# Side-chain choices in a minibinder against a Microbacteriaceae DNA-binding protein

The target is a sigma factor-like helix-turn-helix DNA-binding protein from Microbacteriaceae: MTYTSRAHREGNWWIVQNDQFPGAISQVRRLDLAADAQREAIAFVAEVDQDEVTVVIRAELEPALARSLEEAAALRAEAEAKEARALSLRRAIAVSLKDDGLTLRDIAVVLGVSYQRVHQLVHEGEPALAAS

The starting design is a 93-residue minibinder: SREILKKYYPEDNLKRLETLVEEHFAEMAKLITPEELERLKAMIFEILVESGKRKKSLPEVIQILWDAARKGKKILKSGGSIEDVIKENRKYL

Here is the predicted structure of the unmutated complex.
């Protein structure tokens, strides 16, 4: 079960309140502690085991900063999508050229990449664990 | 009454504390009589008033109510009485 909680600063503390159970309120000194504190509070109020509770913490920011954060995340997602599309296109080109009889070294010149990269594009279709 | 608590807690904080109490003490309310519930409510009110008089911060009051709810629920589920819960809660006064 996934819950959403919002955190705001009050003095030297973060006050964290759950959206689904508004009475599940926690206080933590560091924001990275908020999820565990909320998991405990939500589990108590909802009468479920803590291991059944997943919490997403959202810090309340000033509106301008919140908008900037959202824009940065959107730009990052767009860049990732464009990189994925470029990779797909280059792989399709490499495969098509290989089928036409070009050597991998010919294809490397055409695509402007290393021979090893062409080999990956033609023979390995799956992205690495930490795709760029 | 709520009017008294307004002297010590901003409206937003009071709403948070009231919601916390309602949800954290809900299970205990099922385990006791209406008369015992009124005694529990009176004790929680006293805790909030005393905390307000001592100018405790919102985080401090949340911790107090959290501790009180956990201990009270454990006492009642172990076969203890409302008197045992009230005795435990007096340490916050």
């Amino acid at each position: 079960m996934t819950y959403t909680s919002r955190a705001h600063r009050e003095g030297n503390w973060w006050i964290v309140q759950n959206d689904q159970f508004p009475g599940a309120i926690s206080q933590v000194r560091r924001l990275d502690l908020a999820a565990d504190a909320q998991r405990e509070a939500i589990a108590f109020v909802a009468e479920v085991d803590q291991d059944e509770v997943t919490v997403v913490i959202r810090a309340e920011l000033e509106p301008a900063l919140a908008r900037s954060l959202e824009e940065a995340a959107a730009l990052r997602a767009e860049a990732e999508a464009k990189e994925a599309r470029a990779l797909s296109l280059r792989r399709a080109i490499a495969v098509s050229l290989k089928d036409d009889g070009l050597t991998l070294r010919d294809i490397a010149v055409v695509l402007g990449v290393s021979y090893q990269r062409v080999h990956q594009l033609v023979h390995e279709g799956e992205p690495a664990l930490a795709a760029s | 009454s709520r009017e008294i608590l307004k002297k010590y807690y901003p409206e937003d904080n009071l709403k948070r504390l009231e919601t916390l109490v309602e949800e954290h003490f809900a299970e205990m309310a099922k385990l006791i009589t209406p008369e015992e519930l009124e005694r529990l409510k009176a004790m929680i009110f006293e805790i909030l008033v005393e905390s307000g008089k001592r100018k405790k911060s919102l985080p401090e009051v949340i911790q107090i109510l959290w501790d009180a709810a956990r201990k009270g629920k454990k006492i009642l589920k172990s076969g203890g009485s409302i008197e045992d819960v009230i005795k435990e809660n007096r340490k916050y006064l």

The site on the target spans strands (E10, W13, I15, Q17 and I25 to Q27), a helix (E40, A41, F44 and V45) and loops (F21 to A24, and E47). The binder meets it with helices 2 and 4. All structures and binding changes described here come from computation, and none is measured.

## 1. E27R

Problem: Binder E27, on helix 2, lies beside the target's E47, another negative charge. What does E27R do?

Solution: It is predicted to leave binding about the same, and is not kept. Arginine forms a salt bridge with target E47 and reaches F44 and V45. However, binder T19 and E23 lose contacts with the target loop at F21 and G23, which may offset the gain.

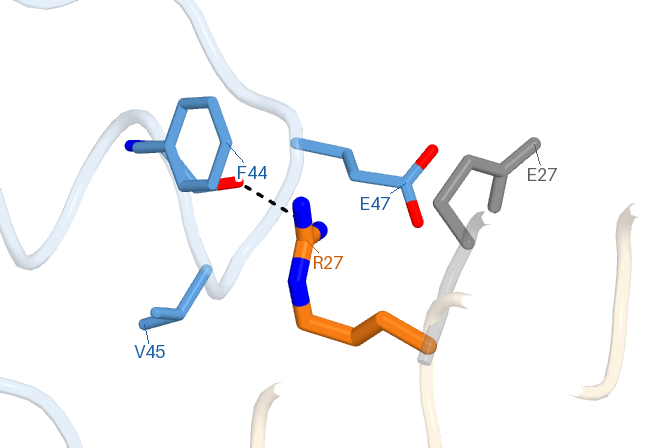
E27R beside target F44, V45 and E47, with the old side chain in gray, the new one in orange and target residues in blue. In every panel, a dashed line is a polar contact in that particular model; the discussion ignores those that don't recur across predictions.

## 2. R16A

Problem: Binder R16, on helix 2, hydrogen-bonds to target Q17 and rests against I25. How does R16A fare?

Solution: Predicted binding hardly changes, so the starting design stays. Alanine gives up the hydrogen bond and only grazes target I25, suggesting that arginine's contacts bring little net benefit.

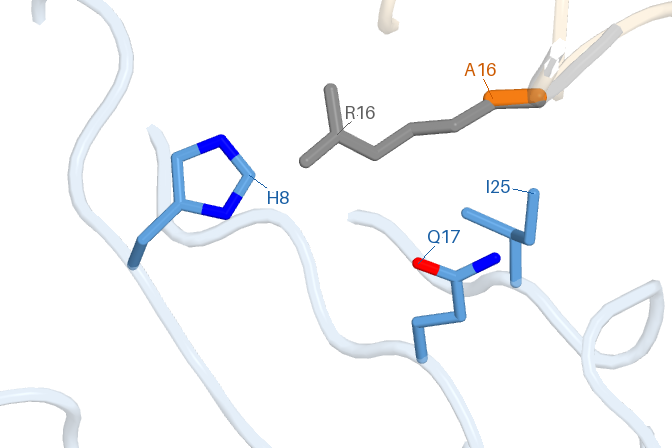
R16A with target H8, Q17 and I25.

## 3. E27V

Problem: What happens when E27V puts a small, branched hydrocarbon side chain in place of the binder's glutamate?

Solution: The mutation is predicted to strengthen binding, and this variant becomes the best design so far. Valine still touches target E47, now without a like charge, and adds contact with F44 and V45. Binder K30 also forms a salt bridge with target E47. These gains appear to outweigh the loss of hydrogen bonds to the backbone of target G23.

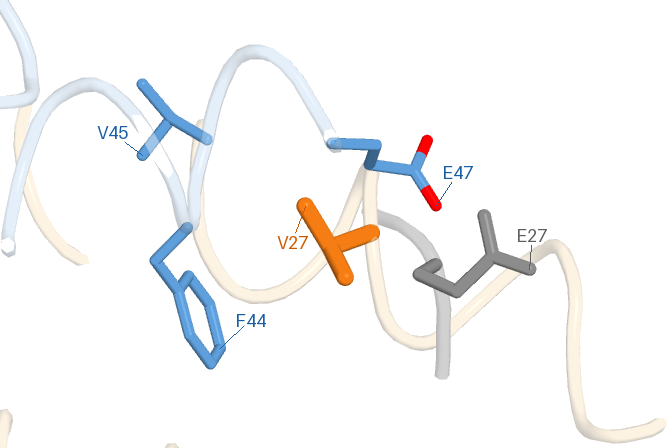
E27V with target F44, V45 and E47.

## 4. E23I

Problem: One turn away on helix 2, binder E23 lies against target G23 and V45. What is the effect of E23I?

Solution: This variant is predicted to weaken binding and is dropped. Isoleucine keeps those neighbors and adds target F21, but binder H24 loses target F44, while binder V27 and K30 sit less closely against target E47. The branched side chain may disturb how the helix settles.

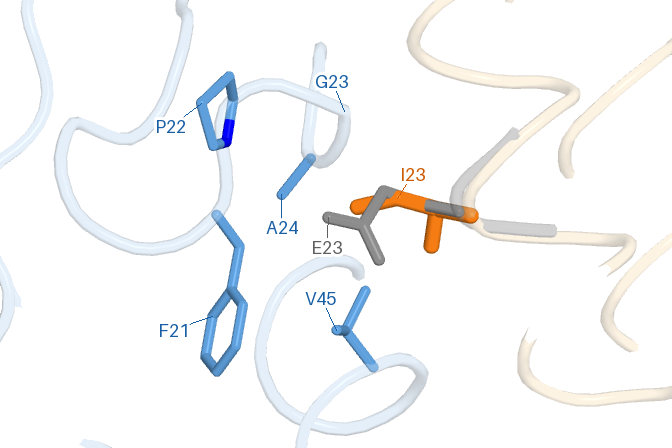
E23I with target F21, P22, G23, A24 and V45.

## 5. V27L

Problem: V27L lengthens the binder's side chain by a carbon. Does the extra size matter?

Solution: Binding is predicted to stay much the same, and valine remains. Leucine touches target F44 and E47 but no longer V45. Either of these modest aliphatic side chains seems to suit the position.

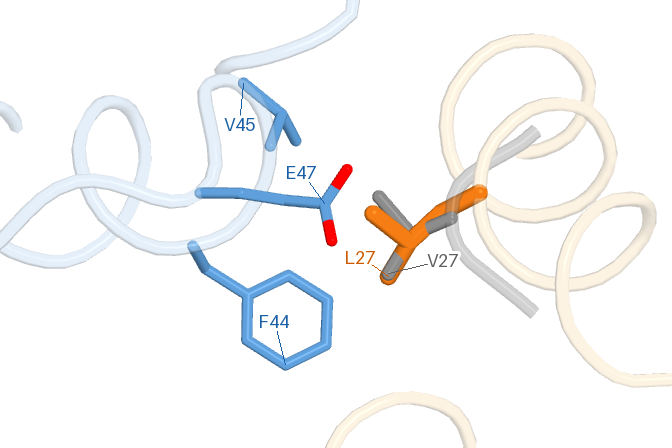
V27L with target F44, V45 and E47.

## 6. V27K

Problem: V27K gives the binder a positive charge near target E47. What follows?

Solution: It is predicted to weaken binding sharply and is discarded. Whereas valine sits against target F44, V45 and E47, the lysine variant cannot be placed reliably on the target. Losing a compact nonpolar contact may contribute, but there are no dependable contacts to explain the size of the drop.

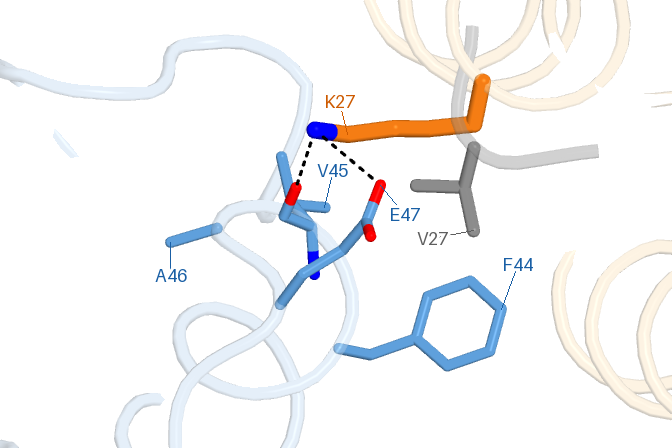
V27K with target F44, V45, A46 and E47.

## 7. R70Q

Problem: On helix 4, binder R70 forms a salt bridge with target E40 and leans on F44. How does R70Q compare?

Solution: Glutamine is predicted to weaken binding, so arginine stays. The new residue still touches target F44 but trades the salt bridge for a hydrogen bond to the E40 backbone. The missing charge pair may be responsible, along with a lost hydrogen bond between binder Q63 and target Q27.

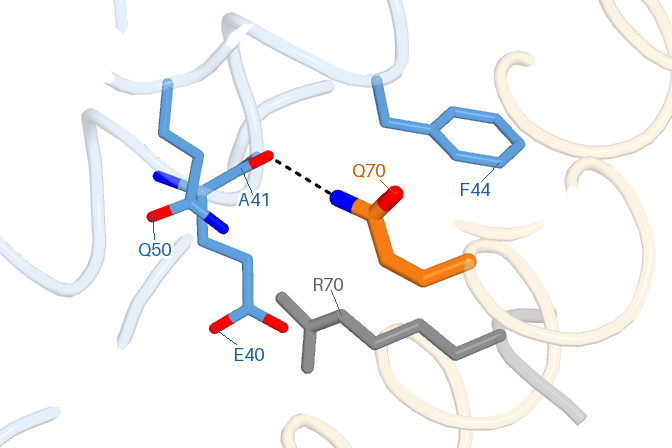
R70Q with target E40, A41, F44 and Q50.

## 8. I62T

Problem: Binder I62, on helix 4, lies across the target strand at I25 and Q27. What does I62T change?

Solution: The mutation is predicted to weaken binding and is set aside. Threonine retains target Q27 but loses I25, and binder Q63 again loses its hydrogen bond. A smaller, more polar side chain probably covers this strand less well.

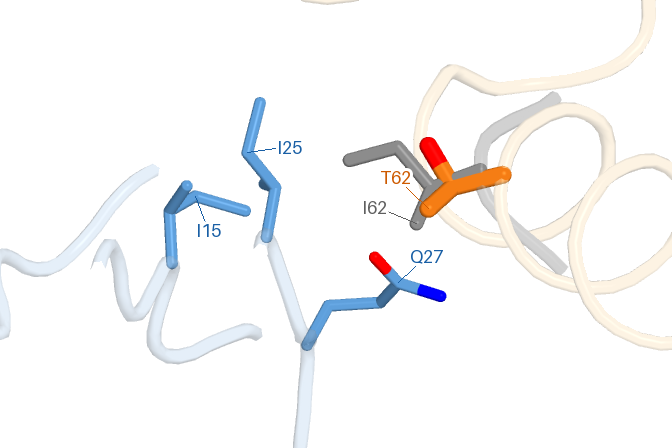
I62T with target I15, I25 and Q27.

## 9. L20V

Problem: Binder L20 meets target I25 from helix 2. What comes of shortening it with L20V?

Solution: Leucine stays, because valine is predicted to weaken binding. The contact with target I25 survives, but binder V27 and K30 lose close contact with target E47. The shorter side chain may require a small shift that is felt further along the helix.

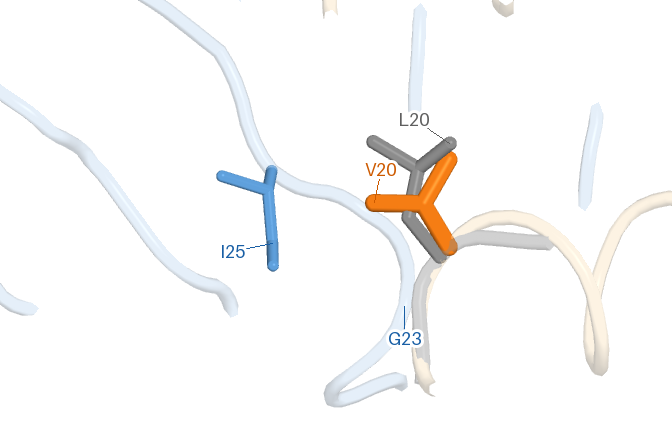
L20V with target G23 and I25.

## 10. L58M

Problem: Binder L58, on helix 4, only brushes target E10 and I15. What does the more flexible side chain of L58M do?

Solution: It makes no clear difference to predicted binding and is not carried forward. Methionine makes similarly faint contact, now with target Q27, so this position appears peripheral.

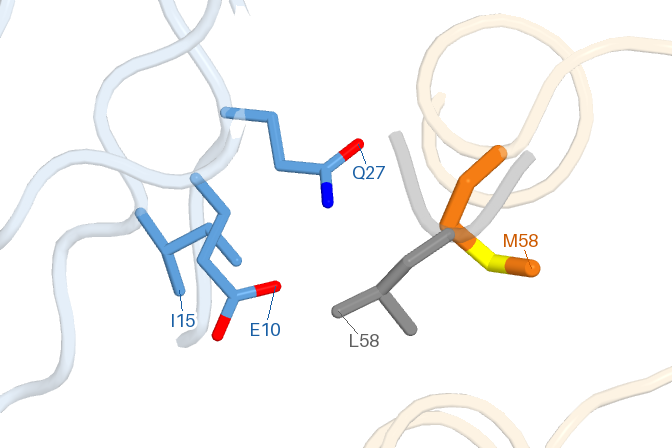
L58M with target E10, I15 and Q27.

## 11. K30R

Problem: Binder K30, on helix 2, pairs with target E47. How does the design respond to K30R?

Solution: Predicted binding holds about level, and lysine is retained. Arginine lies less snugly against target E47 but preserves the salt bridge, suggesting that either positive residue can serve.

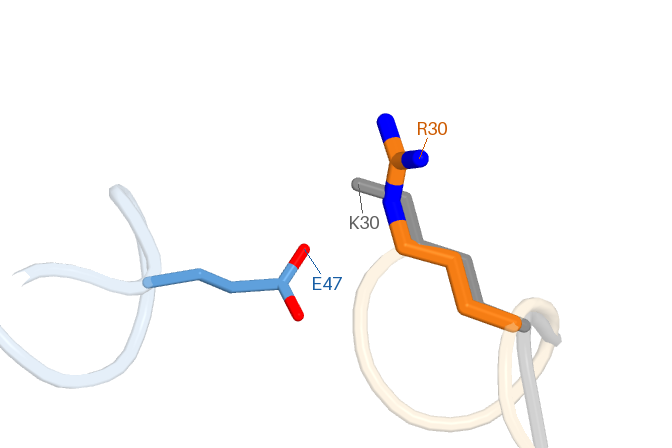
K30R with target E47.

## 12. W66E

Problem: Binder W66, on helix 4, touches target A41 and F44 and hydrogen-bonds to the I25 backbone. What is the result of W66E?

Solution: The change is predicted to weaken binding greatly and is rejected. No reliable bound arrangement emerges, so the new contacts are unknown. Glutamate lacks both tryptophan's broad ring and its side-chain hydrogen-bond donor, and a charge is probably costly on this nonpolar surface.

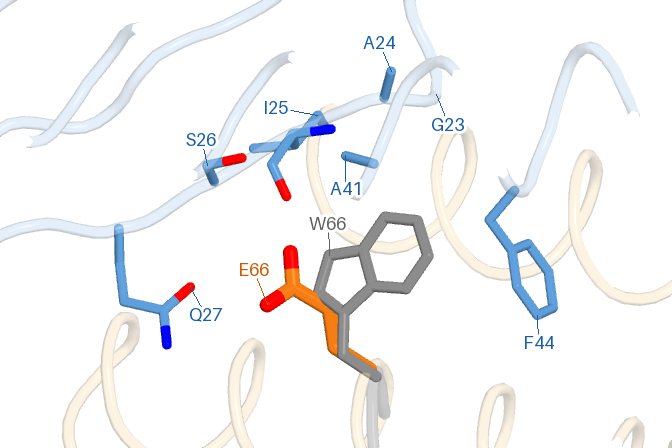
W66E laid onto the earlier design's pose, with target residues including I25, A41 and F44.

## 13. L20D

Problem: What happens when L20D replaces the binder's leucine beside target I25 with a short acidic residue?

Solution: Aspartate is predicted to weaken binding severely, and leucine stays. How this variant would sit on the target is uncertain. A likely cause of the drop is that the carboxylate must shed water beside target I25, whose side chain offers no polar partner.

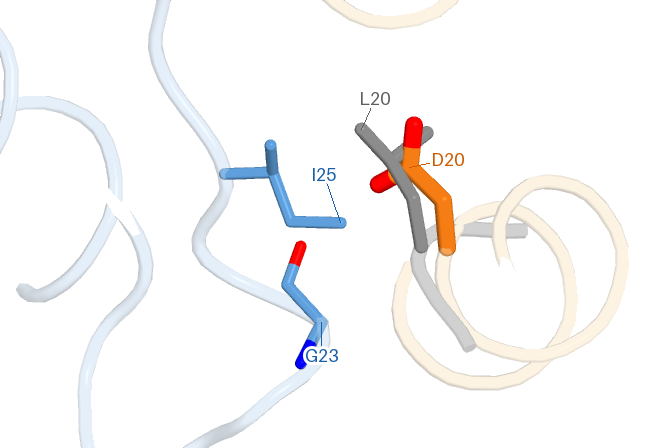
L20D with target G23 and I25.

## 14. R16L

Problem: In the best design so far, binder R16 hydrogen-bonds to target H8, forms a salt bridge with E10 and touches I25. What does R16L do?

Solution: It is predicted to strengthen binding, making E27V+R16L the best design so far. Leucine gives up the polar interactions and keeps only target I25. Exposed polar pairs compete with water and can be worth little, so a nonpolar cover for that isoleucine may count for more. Alanine is presumably too short to provide it.

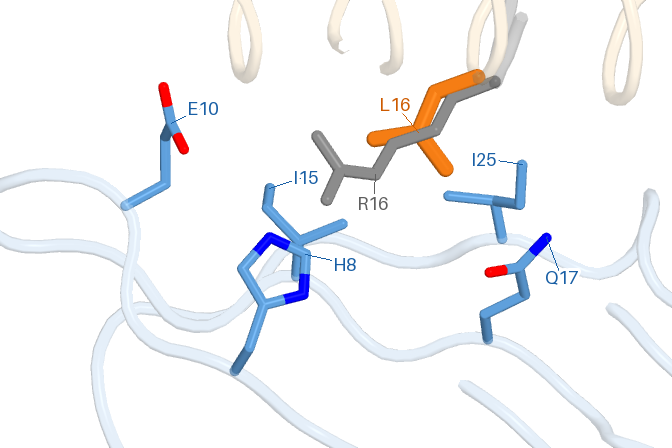
R16L with target H8, E10, I15, Q17 and I25.

## 15. L20D with L16 present

Problem: With leucine now one turn away at binder position 16, how does L20D fare?

Solution: Once more it is predicted to weaken binding greatly, and it is dropped. This time the variant can be placed, with aspartate against target I25 just where leucine sits. That fits a penalty for burying charge against hydrocarbon, and shows that a retained contact need not be a favorable one.

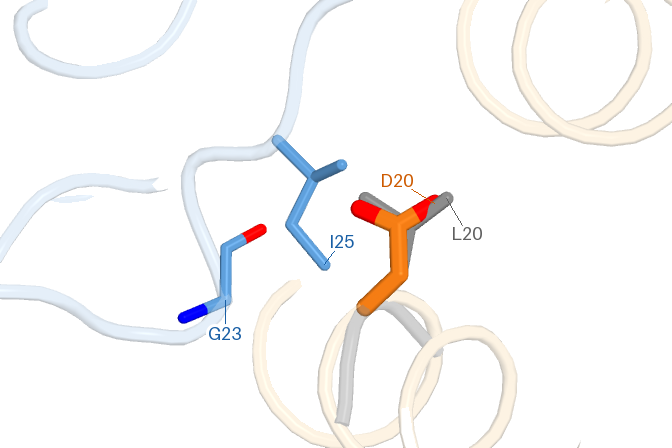
L20D with target G23 and I25.

## 16. N13D

Problem: Binder N13, on helix 2, is just within reach of target E10. What is the effect of N13D?

Solution: Binding is predicted to be essentially unchanged, and asparagine remains. Aspartate brings a like charge near target E10, but water may screen the repulsion at this edge of the interface.

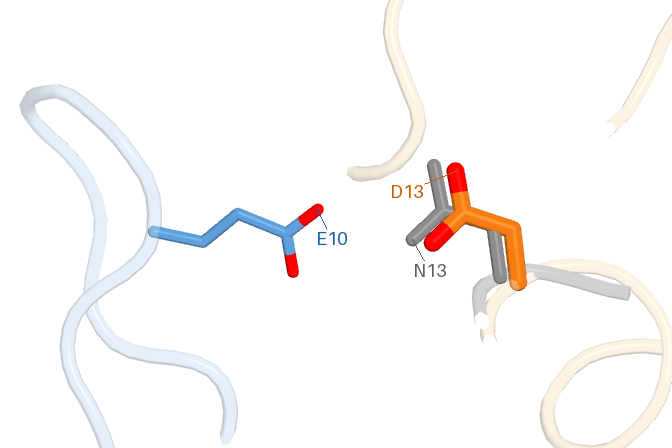
N13D with target E10.

## 17. A69F

Problem: Binder A69, on helix 4, touches target F44. What happens when A69F puts an aromatic ring there?

Solution: The mutation is predicted to strengthen binding and joins the best design so far. Phenylalanine keeps target F44 as its partner and probably covers more of it. Elsewhere, binder L16 gains target Q17, and binder E23 exchanges target V45 for F21 and P22. The improvement comes even though binder W66 loses its hydrogen bond and binder R70 its salt bridge.

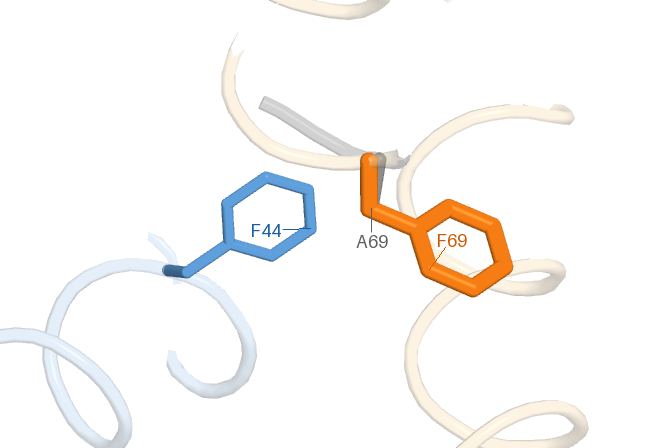
A69F with target F44.

## 18. V27Y

Problem: Binder V27 also borders target F44. What does an aromatic ring do here, in V27Y?

Solution: Tyrosine is predicted to weaken binding by a wide margin, so valine is kept. The new side chain touches target E47 but loses F44 and V45, and binder E23 loses its hydrogen bond to the backbone of target G23. The ring seems too bulky for the space that valine or leucine fills.

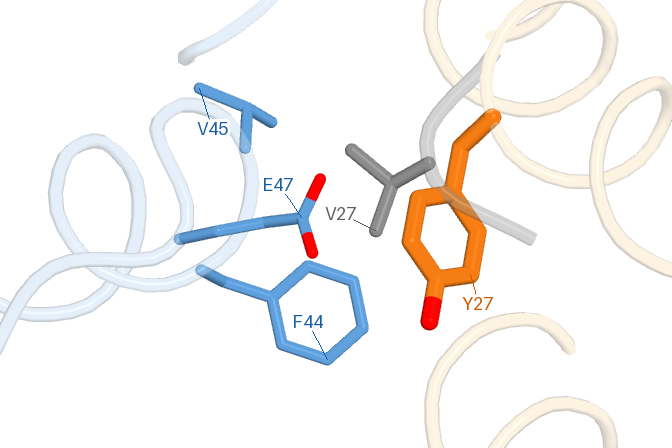
V27Y with target F44, V45 and E47.

## 19. L16M

Problem: Binder L16 now rests against target Q17 and I25. How does the unbranched side chain of L16M compare?

Solution: The two are about equal in predicted binding, and leucine stays. Methionine keeps target I25 and swaps Q17 for I15. A nonpolar side chain with enough reach seems to matter more here than its exact shape.

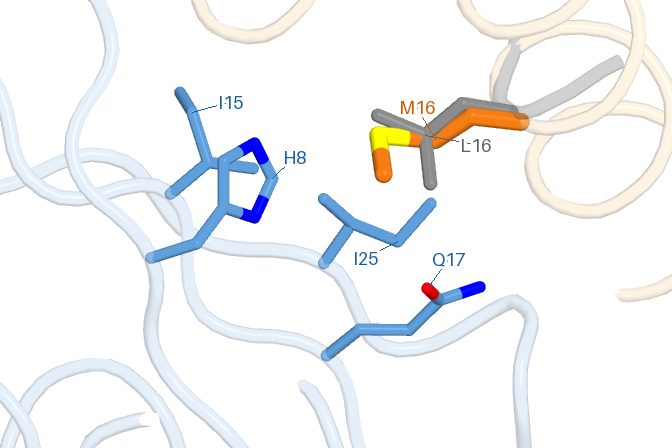
L16M with target H8, I15, Q17 and I25.

## The final design and what the target wants

The best design overall is E27V+R16L+A69F, which is predicted to bind far more strongly than the start: SREILKKYYPEDNLKLLETLVEEHFAVMAKLITPEELERLKAMIFEILVESGKRKKSLPEVIQILWDAFRKGKKILKSGGSIEDVIKENRKYL

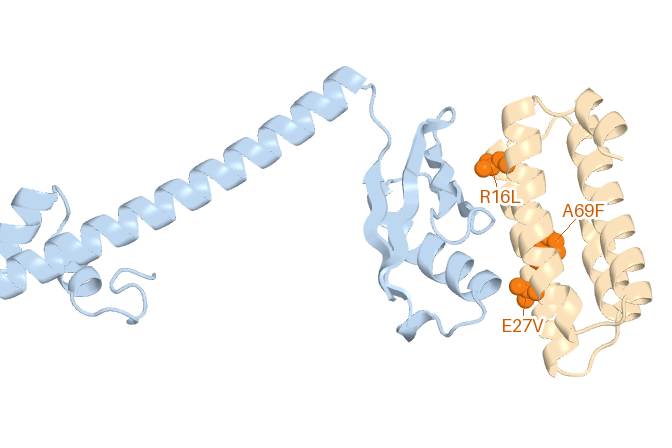
The whole final complex, with the target in pale blue, the binder in pale orange and the side chains that differ from the start as orange spheres.

The predictions favor a binder that covers the target's nonpolar surfaces around I25 and around F44 and V45. Facing target I25, they favor leucine or methionine at binder position 16, leucine at 20 and isoleucine at 62. Around target F44, they favor tryptophan at binder position 66, phenylalanine at 69, and valine or leucine at 27.

At the margins, lysine and arginine do about equally well at binder position 30, opposite target E47. Glutamate is preferred to isoleucine at binder position 23, and arginine to glutamine at 70, although that arginine's salt bridge is absent from the final complex. Binder positions 13 and 58 tolerate the mutations tried.

The predictions argue against acidic residues at binder positions 20 and 66, smaller side chains at 20 and 62, and lysine or tyrosine at 27. Overall, they favor nonpolar side chains sized to each spot in the core of the site, with charges left at its rim.